# Fitting a minibinder to a sigma-70 region 2 domain

The surface this binder covered was built mostly from helices, with aromatic and aliphatic patches, exposed glycines and scattered charged side chains. It belonged to an RNA polymerase sigma-70 region 2 domain-containing protein from Streptosporangiales.

The target sequence was: MSADMELCARLTAGDLDALADAYDEHGPHVYGVAAKITGSQQYAEEITQSVFVALWEQPLAYDPSLGSLRGWLVSRALHESALRSKVS

The binder, 65 residues forming two helices joined by a loop, started as: MTPEEILKKLAEAFKEYGPDSVSFDIVDEFLDEYGEELFKEETKKRDENRDKFFNKILKRILGLN

Modelled complex:
């Protein structure tokens, strides 16, 4: 079992320390992407919250055959950022 | 293409096709190459506020405001 899948297994077991670990490891890139694209610290906070809430609520939605957990989280941040941004 | 232009194109692709429509490997390669430098000031801001921001996530998960 990969480290990403072990983390998701801990999340499905209700382990809040697993969420903190994921947030500490991947939060900077999720926040950084959202802040860069939207130009808004408020949106960057909201998007980051949404991404990690989604991970907590459905950790098994992450499919390791499609790539890393980092990629999954940042892809969601990119999507949410584009919906709120001035990207043209 | 500059890193900023690449990022905008990734965001446009995800906006048009959804968050599962683009390979996570492309995102990983971008982050490995540019992520540390491109987001340096933004990640510093997050790190300076880590506890505050994470506690807001916990409040949402626990249903607290």
């Amino acid at each position: 079992m990969s480290a990403d899948m072990e983390l998701c297994a801990r999340l499905t077991a209700g382990d809040l320390d697993a969420l903190a670990d994921a947030y500490d490891e991947h939060g900077p890139h999720v926040y950084g992407v959202a802040a860069k694209i939207t130009g808004s610290q408020q949106y960057a906070e909201e998007i980051t919250q949404s991404v990690f809430v989604a991970l907590w609520e459905q950790p098994l939605a992450y499919d390791p055959s499609l790539g890393s957990l980092r990629g999954w989280l940042v892809s969601r941040a990119l999507h949410e950022s584009a919906l709120r941004s001035k990207v043209s | 293409m500059t890193p900023e232009e690449i990022l905008k194109k990734l965001a446009e692709a995800f906006k048009e096709y959804g968050p599962d429509s683009v390979s996570f490997d492309i995102v990983d390669e971008f982050l490995d190459e540019y992520g540390e430098e491109l987001f340096k000031e933004e990640t510093k801001k997050r790190d300076e506020n880590r506890d505050k921001f994470f506690n807001k996530i916990l409040k949402r998960i626990l249903g607290l405001n």

All structures and binding effects here came from computation, and none was measured. Each mutant was built on the best design so far, the reference, and compared with it. Mutations were carried forward only when the mutant became the new reference.

## The second helix and the loop before it

With tryptophan in place of Arg46, in the binder's second helix, predicted affinity was essentially unchanged. Arginine had rested against target Tyr23, Pro28 and Tyr31. The indole kept those neighbours, reached Gly27 and hydrogen-bonded to Tyr23, but the added contacts brought no clear benefit.

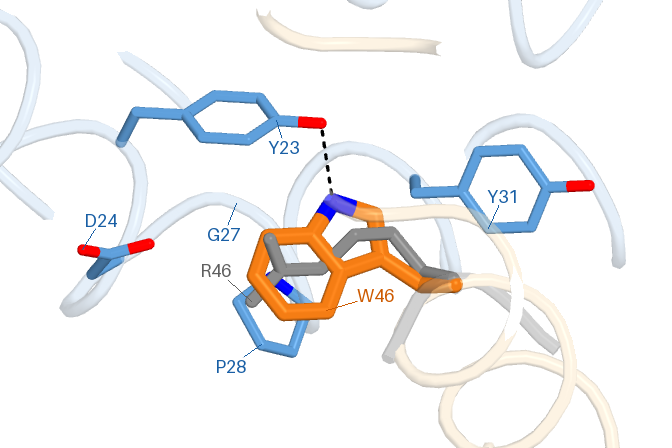
Tryptophan (orange) in place of binder Arg46 (gray), with target Tyr23, Gly27, Pro28 and Tyr31 in blue. Only one of the repeated predictions is pictured each time, with dashes for its possible hydrogen bonds; the text follows the consensus of the predictions, so the two can differ.

Tyrosine in place of Leu31, earlier in that helix, made the modelled interface deteriorate. Leucine had fitted among target His29, Arg70 and Val74, and tyrosine lost the valine. The larger, more polar ring probably suited this site less well than a compact aliphatic group.

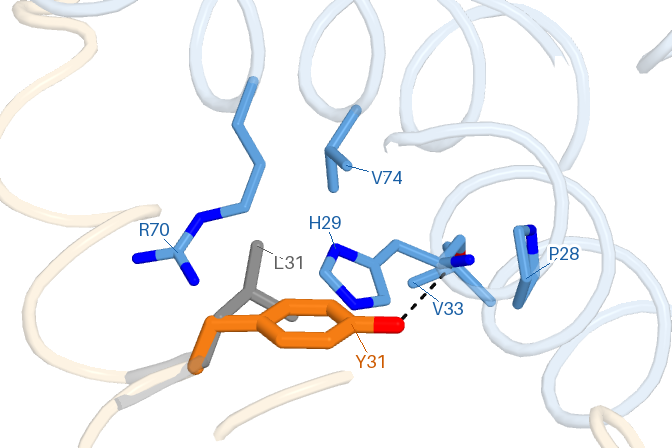
Tyrosine in place of binder Leu31, near target His29, Arg70 and Val74.

The next mutant carried glutamate in place of Asp20, in the loop, and leucine in place of Arg50, in the second helix. Predicted affinity decreased sharply. The original residues had formed salt bridges with target Arg76 and Asp24, respectively. Glutamate found no lasting partner, while leucine leaned on target Tyr23. Losing both bridges together may have been costly, but neither mutation was tested alone.

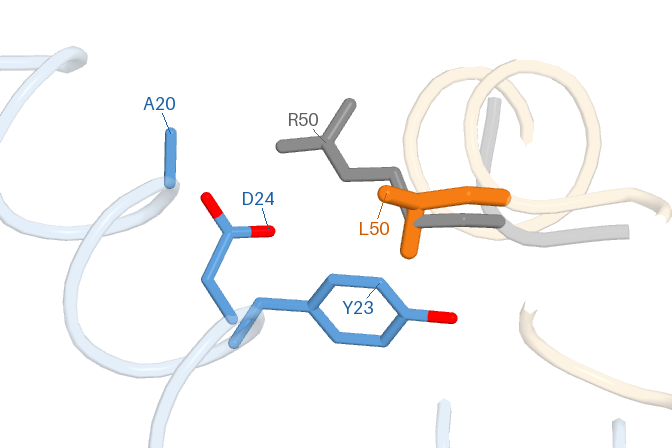
Leucine in place of binder Arg50, near target Ala20, Tyr23 and Asp24.

Methionine in place of Phe24 and serine in place of Arg60, at opposite ends of the second helix, left predicted affinity about level. Methionine covered target Leu66, Gly67, Gly71 and Trp72 as the ring had, missing only Ser75. Serine gave up arginine's packing on target Gln49 and Val53 but preserved the hydrogen bond to Gln49.

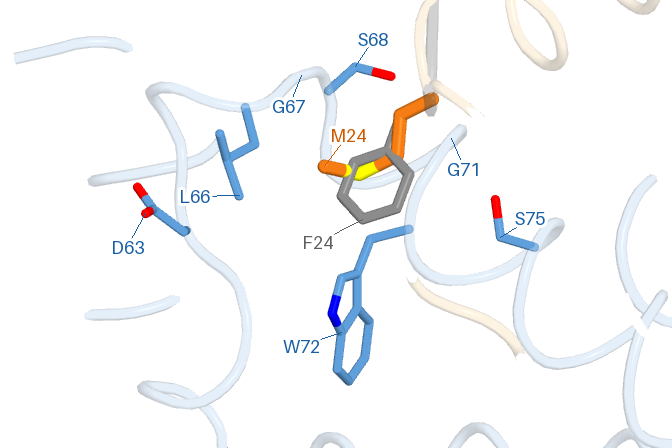
Methionine in place of binder Phe24, near target Leu66, Gly71, Trp72 and Ser75.

Asparagine in place of Phe39, midway along the helix, was expected to hurt binding. Phenylalanine had lain across target Gly32, Val33 and Lys36, whereas asparagine only grazed Pro28 and His29. A glycine leaves room for a broad ring against a helix, and the small amide probably could not fill it.

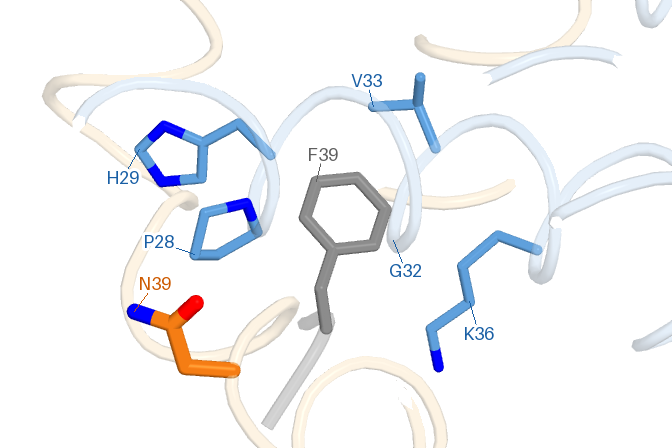
Asparagine in place of binder Phe39, with target Gly32, Val33 and Lys36.

With tyrosine in place of Gly35 and histidine in place of Arg60, both in the second helix, predicted affinity decreased. Tyrosine settled against target Pro28 and His29, where glycine had made almost no contact. Histidine kept target Val53 but lost Gln49, including the hydrogen bond that serine had preserved. Either that loss or the new bulk could have been responsible.

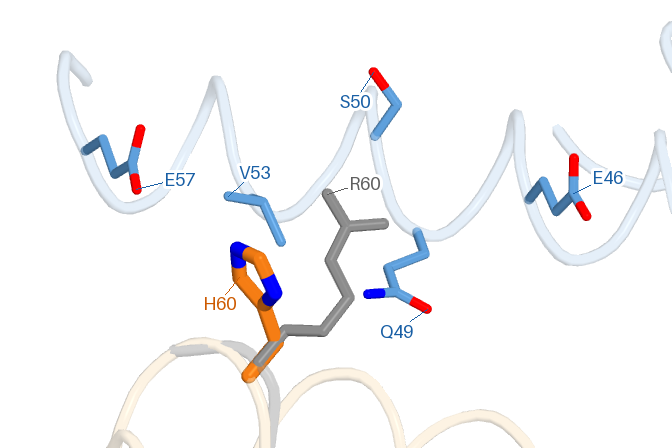
Histidine in place of binder Arg60, near target Gln49 and Val53.

Phenylalanine in place of both Thr43 and Arg46, a helical turn apart, improved the modelled interface, and this mutant became the reference. Binder Phe43 kept threonine's contact with target Pro28 and added His29. Binder Phe46 kept target Tyr23, Pro28 and Tyr31 and added Gly27. The rings plausibly buried the surface around the proline together. Neither could be credited alone, particularly as tryptophan at 46 had covered the same residues without benefit.

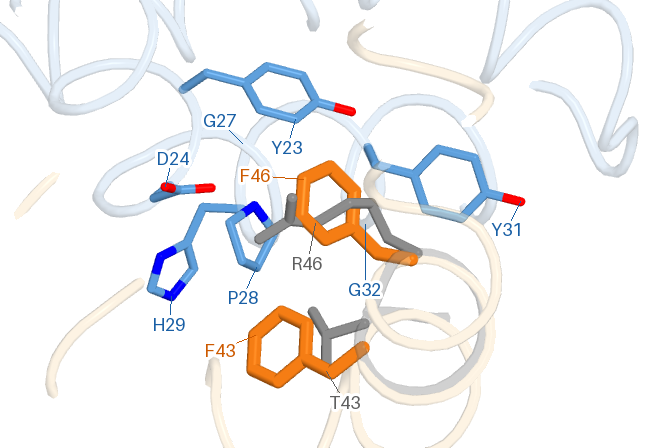
Phenylalanine in place of binder Thr43 and Arg46, near target Tyr23, Pro28, His29 and Tyr31.

## Polar contacts along the loop and second helix

Lysine in place of Phe24 and tyrosine in place of Phe53 made little difference to predicted affinity. Lysine retained the ring's contacts around target Gly71 and Trp72, presumably through its methylene chain, along with a backbone hydrogen bond to Leu66. Tyrosine stayed against target Tyr31 and Glu45 and added hydrogen bonds to Gln41 and Glu45, which may merely have replaced bonds to water.

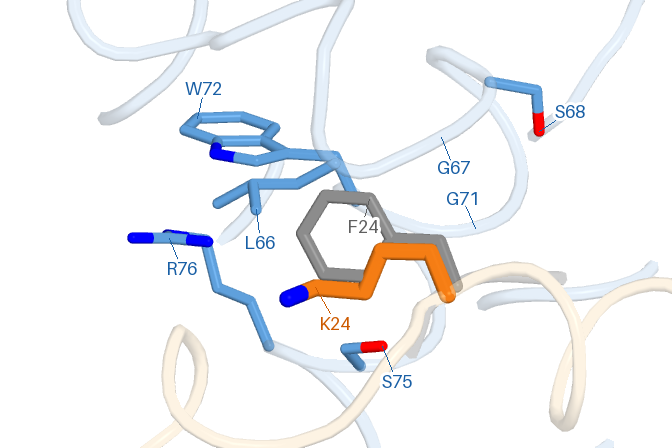
Lysine in place of binder Phe24, near target Leu66, Gly71, Trp72 and Ser75.

Where the loop met the second helix, glutamine in place of Asp20 and tyrosine in place of Asp25 were expected neither to help nor to hurt. Glutamine traded the salt bridge to target Arg76 for contact with Trp72 and a hydrogen bond to the Ala61 backbone. Tyrosine engaged target Leu66 and Gly67, which aspartate had only brushed. These gains may have offset the missing bridge.

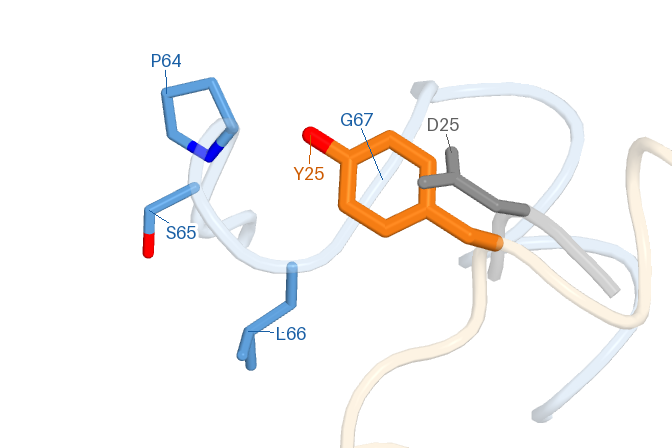
Tyrosine in place of binder Asp25, near target Leu66 and Gly67.

Predicted affinity held roughly steady with histidine in place of Arg50. The salt bridge to target Asp24 became a hydrogen bond, and the ring also met Tyr23. A full positive charge therefore seemed unnecessary here, at least when a polar contact remained.

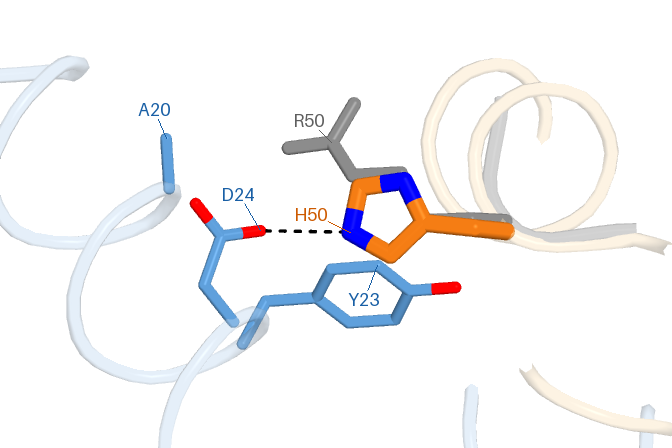
Histidine in place of binder Arg50, near target Tyr23 and Asp24.

## The packing faces of both helices

Leucine in place of Ala11, in the first helix, and isoleucine in place of Val27, in the second, decreased predicted affinity. Leucine kept target Ile37 but exchanged Leu78 for Ala82. Isoleucine extended valine's contact with target Val74 to Gly71, Ser75 and Leu78, while binder Leu7 lost its hold on that leucine. Enlarging both side chains may have crowded a shared patch.

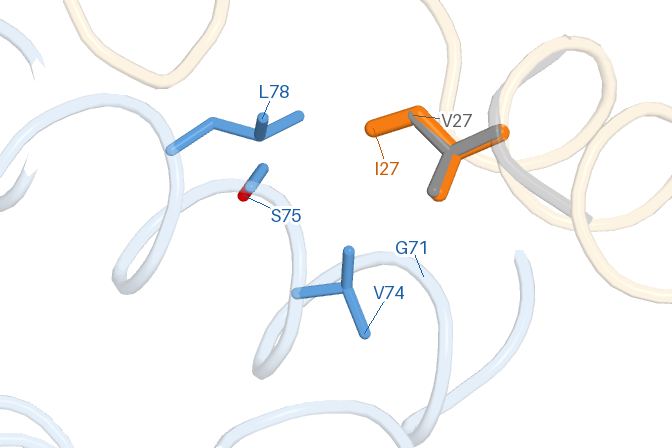
Isoleucine in place of binder Val27, near target Gly71, Val74, Ser75 and Leu78.

With tyrosine in place of both Leu7, in the first helix, and Phe46, the modelled interface deteriorated. Binder Tyr7 kept target Lys36 and Ile37 but lost Leu78. Binder Tyr46 preserved phenylalanine's packing and added a hydrogen bond to the backbone of target Tyr23. The contacts cast more suspicion on position 7, although it was not tested separately.

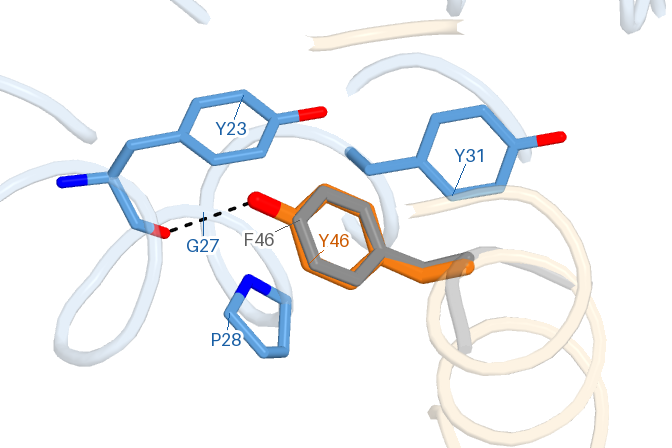
Tyrosine in place of binder Phe46, near target Tyr23, Gly27, Pro28 and Tyr31.

Serine in place of Leu38, in the second helix, was expected to hurt. Leucine had lain alongside target Lys36, and serine offered only a hydrogen bond involving the backbone. Much of a lysine side chain is hydrocarbon, and covering that portion was probably worth more.

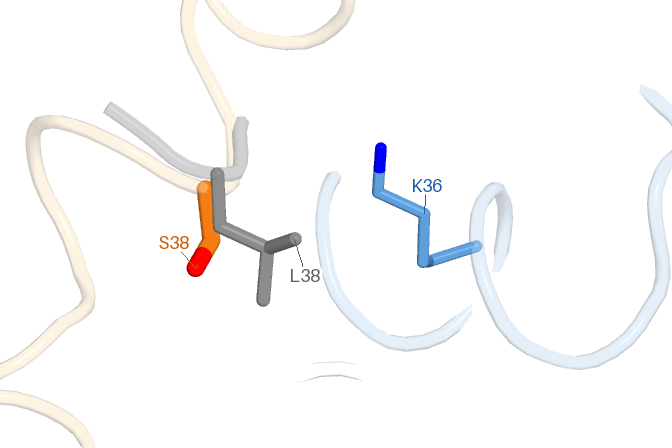
Serine in place of binder Leu38, beside target Lys36.

Threonine in place of Asp32 and arginine in place of Ile57, on the same helix, decreased predicted affinity. Threonine reduced the salt bridge with target Arg70 to a hydrogen bond. Arginine left the rings of target Tyr23 and Phe52, which isoleucine had touched, and lay on Gln49 and Val53. The cost could have come from lost charge pairing, lost hydrophobic burial or both.

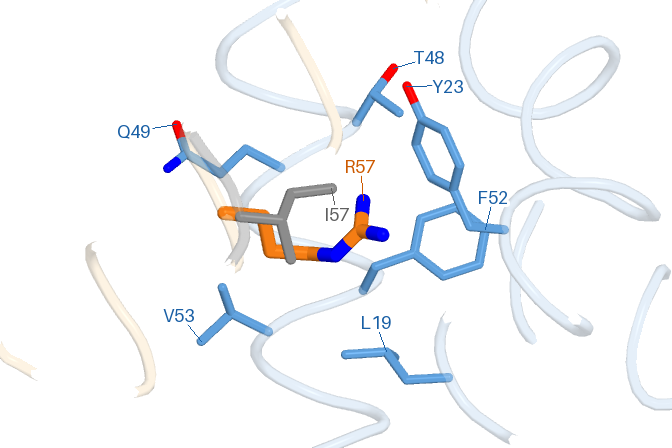
Arginine in place of binder Ile57, with target Tyr23, Gln49, Phe52 and Val53.

## The two ends of the interface

Valine in place of Ile61, near the binder's C-terminus, left the modelled interface about as good as before and was not kept. The smaller side chain still met target Val53 and Trp56 and also touched Leu19, so either branched residue seemed adequate.

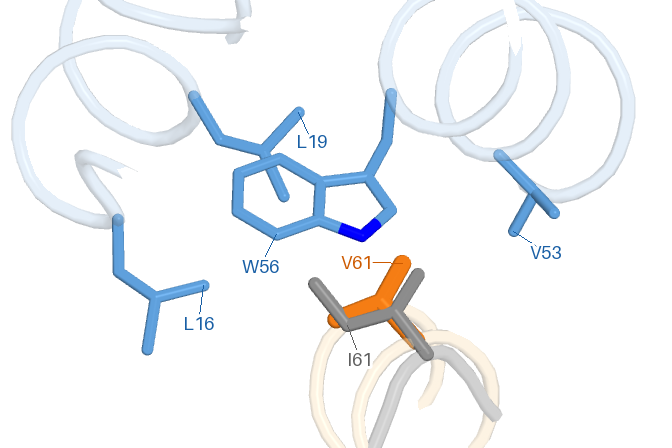
Valine in place of binder Ile61, near target Leu19, Val53 and Trp56.

Isoleucine in place of Lys15, in the first helix, came with tryptophan in place of Ile61, and the modelled interface deteriorated. Binder Ile15 added target Leu83 and Lys86 to the existing Ala82 contact. Tryptophan, however, lost target Val53 and Trp56 without settling elsewhere, perhaps because it was too large. The bridge from binder Asp20 to target Arg76 also disappeared, leaving several possible causes.

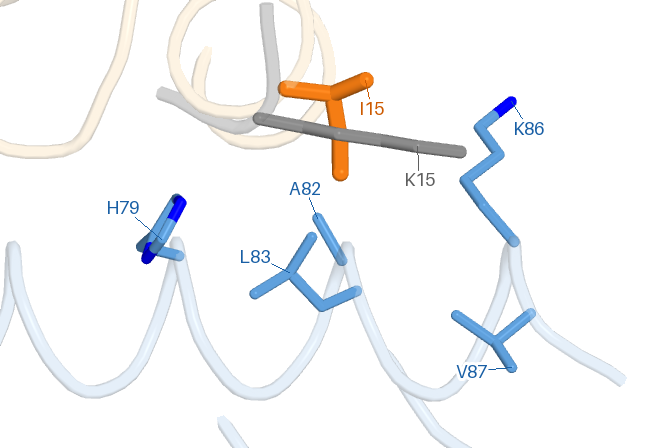
Isoleucine in place of binder Lys15, near target Ala82, Leu83 and Lys86.

With glutamate in place of Phe14, in the first helix, and valine in place of Ile61, predicted affinity increased, and both mutations entered the reference. Glutamate maintained the ring's packing against target Ser75, Leu78 and His79 while adding a hydrogen bond to Ser75. Valine again met target Leu19, Val53 and Trp56. Since valine alone had been neutral, the gain probably came from glutamate, whose carboxylate could complement this partly polar patch.

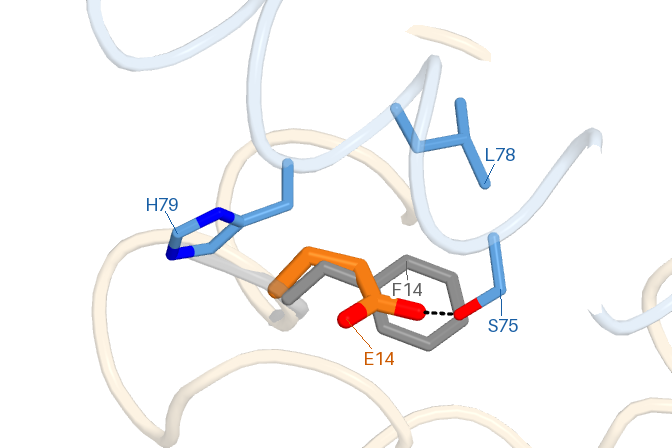
Glutamate in place of binder Phe14, near target Ser75, Leu78 and His79.

Early in the second helix, asparagine in place of Val27 and glutamine in place of Asp28 were expected to hurt greatly. Valine had sat against target Gly71 and Val74, which asparagine merely skimmed. Glutamine kept the hydrogen bond to target Ser68 but lost the salt bridge and backbone hydrogen bond with Arg70. Removing hydrophobic packing and charge pairing side by side probably explained the drop, though their shares were unknown.

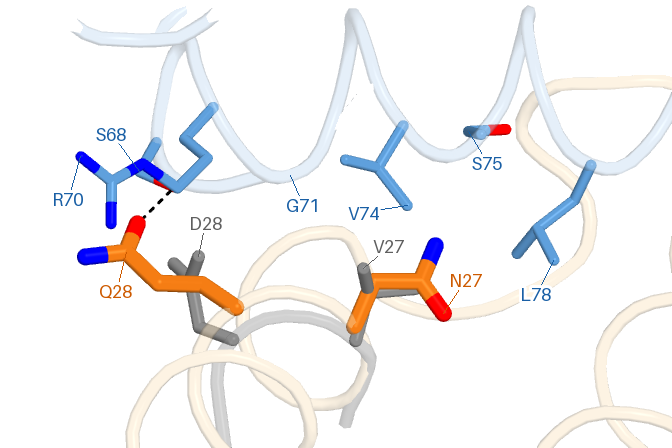
Asparagine in place of binder Val27 and glutamine in place of Asp28, near target Ser68, Arg70, Gly71 and Val74.

Isoleucine in place of Val27, this time alone, improved the modelled interface and was carried forward. It kept target Val74, gave up Gly71 and reached Ser75 and Leu78, while binder Asp20 regained its bridge to target Arg76. The extra carbon probably filled the site better. This suggested that the earlier setback involved leucine at binder position 11, although the reference had since changed at positions 14 and 61.

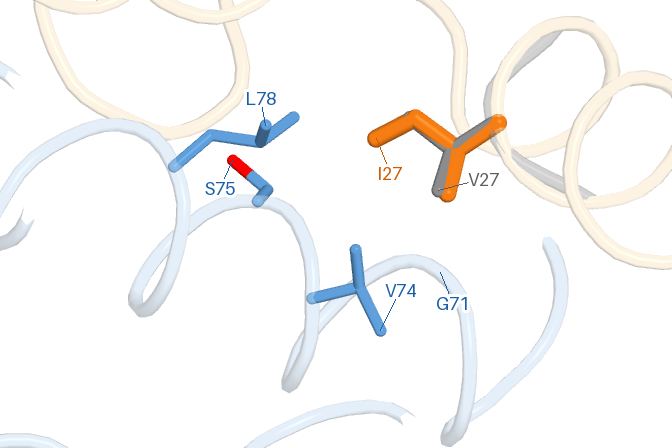
Isoleucine in place of binder Val27, near target Val74, Ser75 and Leu78.

## The interface as a whole

The best design overall carried Glu14, Ile27, Phe43, Phe46 and Val61, and its modelled interface was far better than that of the starting design.

Its sequence was: MTPEEILKKLAEAEKEYGPDSVSFDIIDEFLDEYGEELFKEEFKKFDENRDKFFNKILKRVLGLN

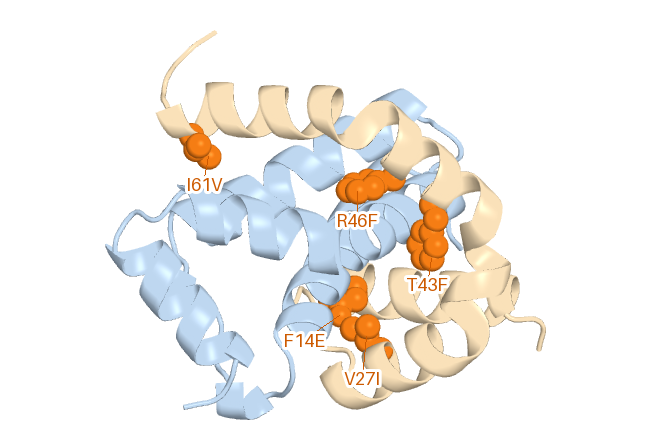
The final complex, with the target pale blue, the binder pale orange and side chains that differ from the start as orange spheres.

The predictions favored a hydrophobic stripe along the binder's second helix. That meant aliphatic residues at 27 and 31 against target Val74, leucine at 38 beside target Lys36, and phenylalanines at 39, 43 and 46 over the target surface around Pro28 and Gly32. Farther along, binder Phe53 and Phe54 continued the stripe, and compact branched residues at 57 and 61 met target Phe52 and Trp56.

Among polar contacts, the predictions favored glutamate at binder position 14 facing target Ser75, and designs that retained aspartates at 28 and 32 facing target Arg70. Binder position 24 tolerated long flexible side chains, and position 50 accepted histidine.

They disfavored small polar residues at binder positions 38 and 39 and tyrosine at 31. On the less certain evidence of paired mutations, they also argued against extra bulk at 7, 11 or 61, arginine at 57, amides at 27 and 28, and giving up the salt bridges at 20 and 50 together.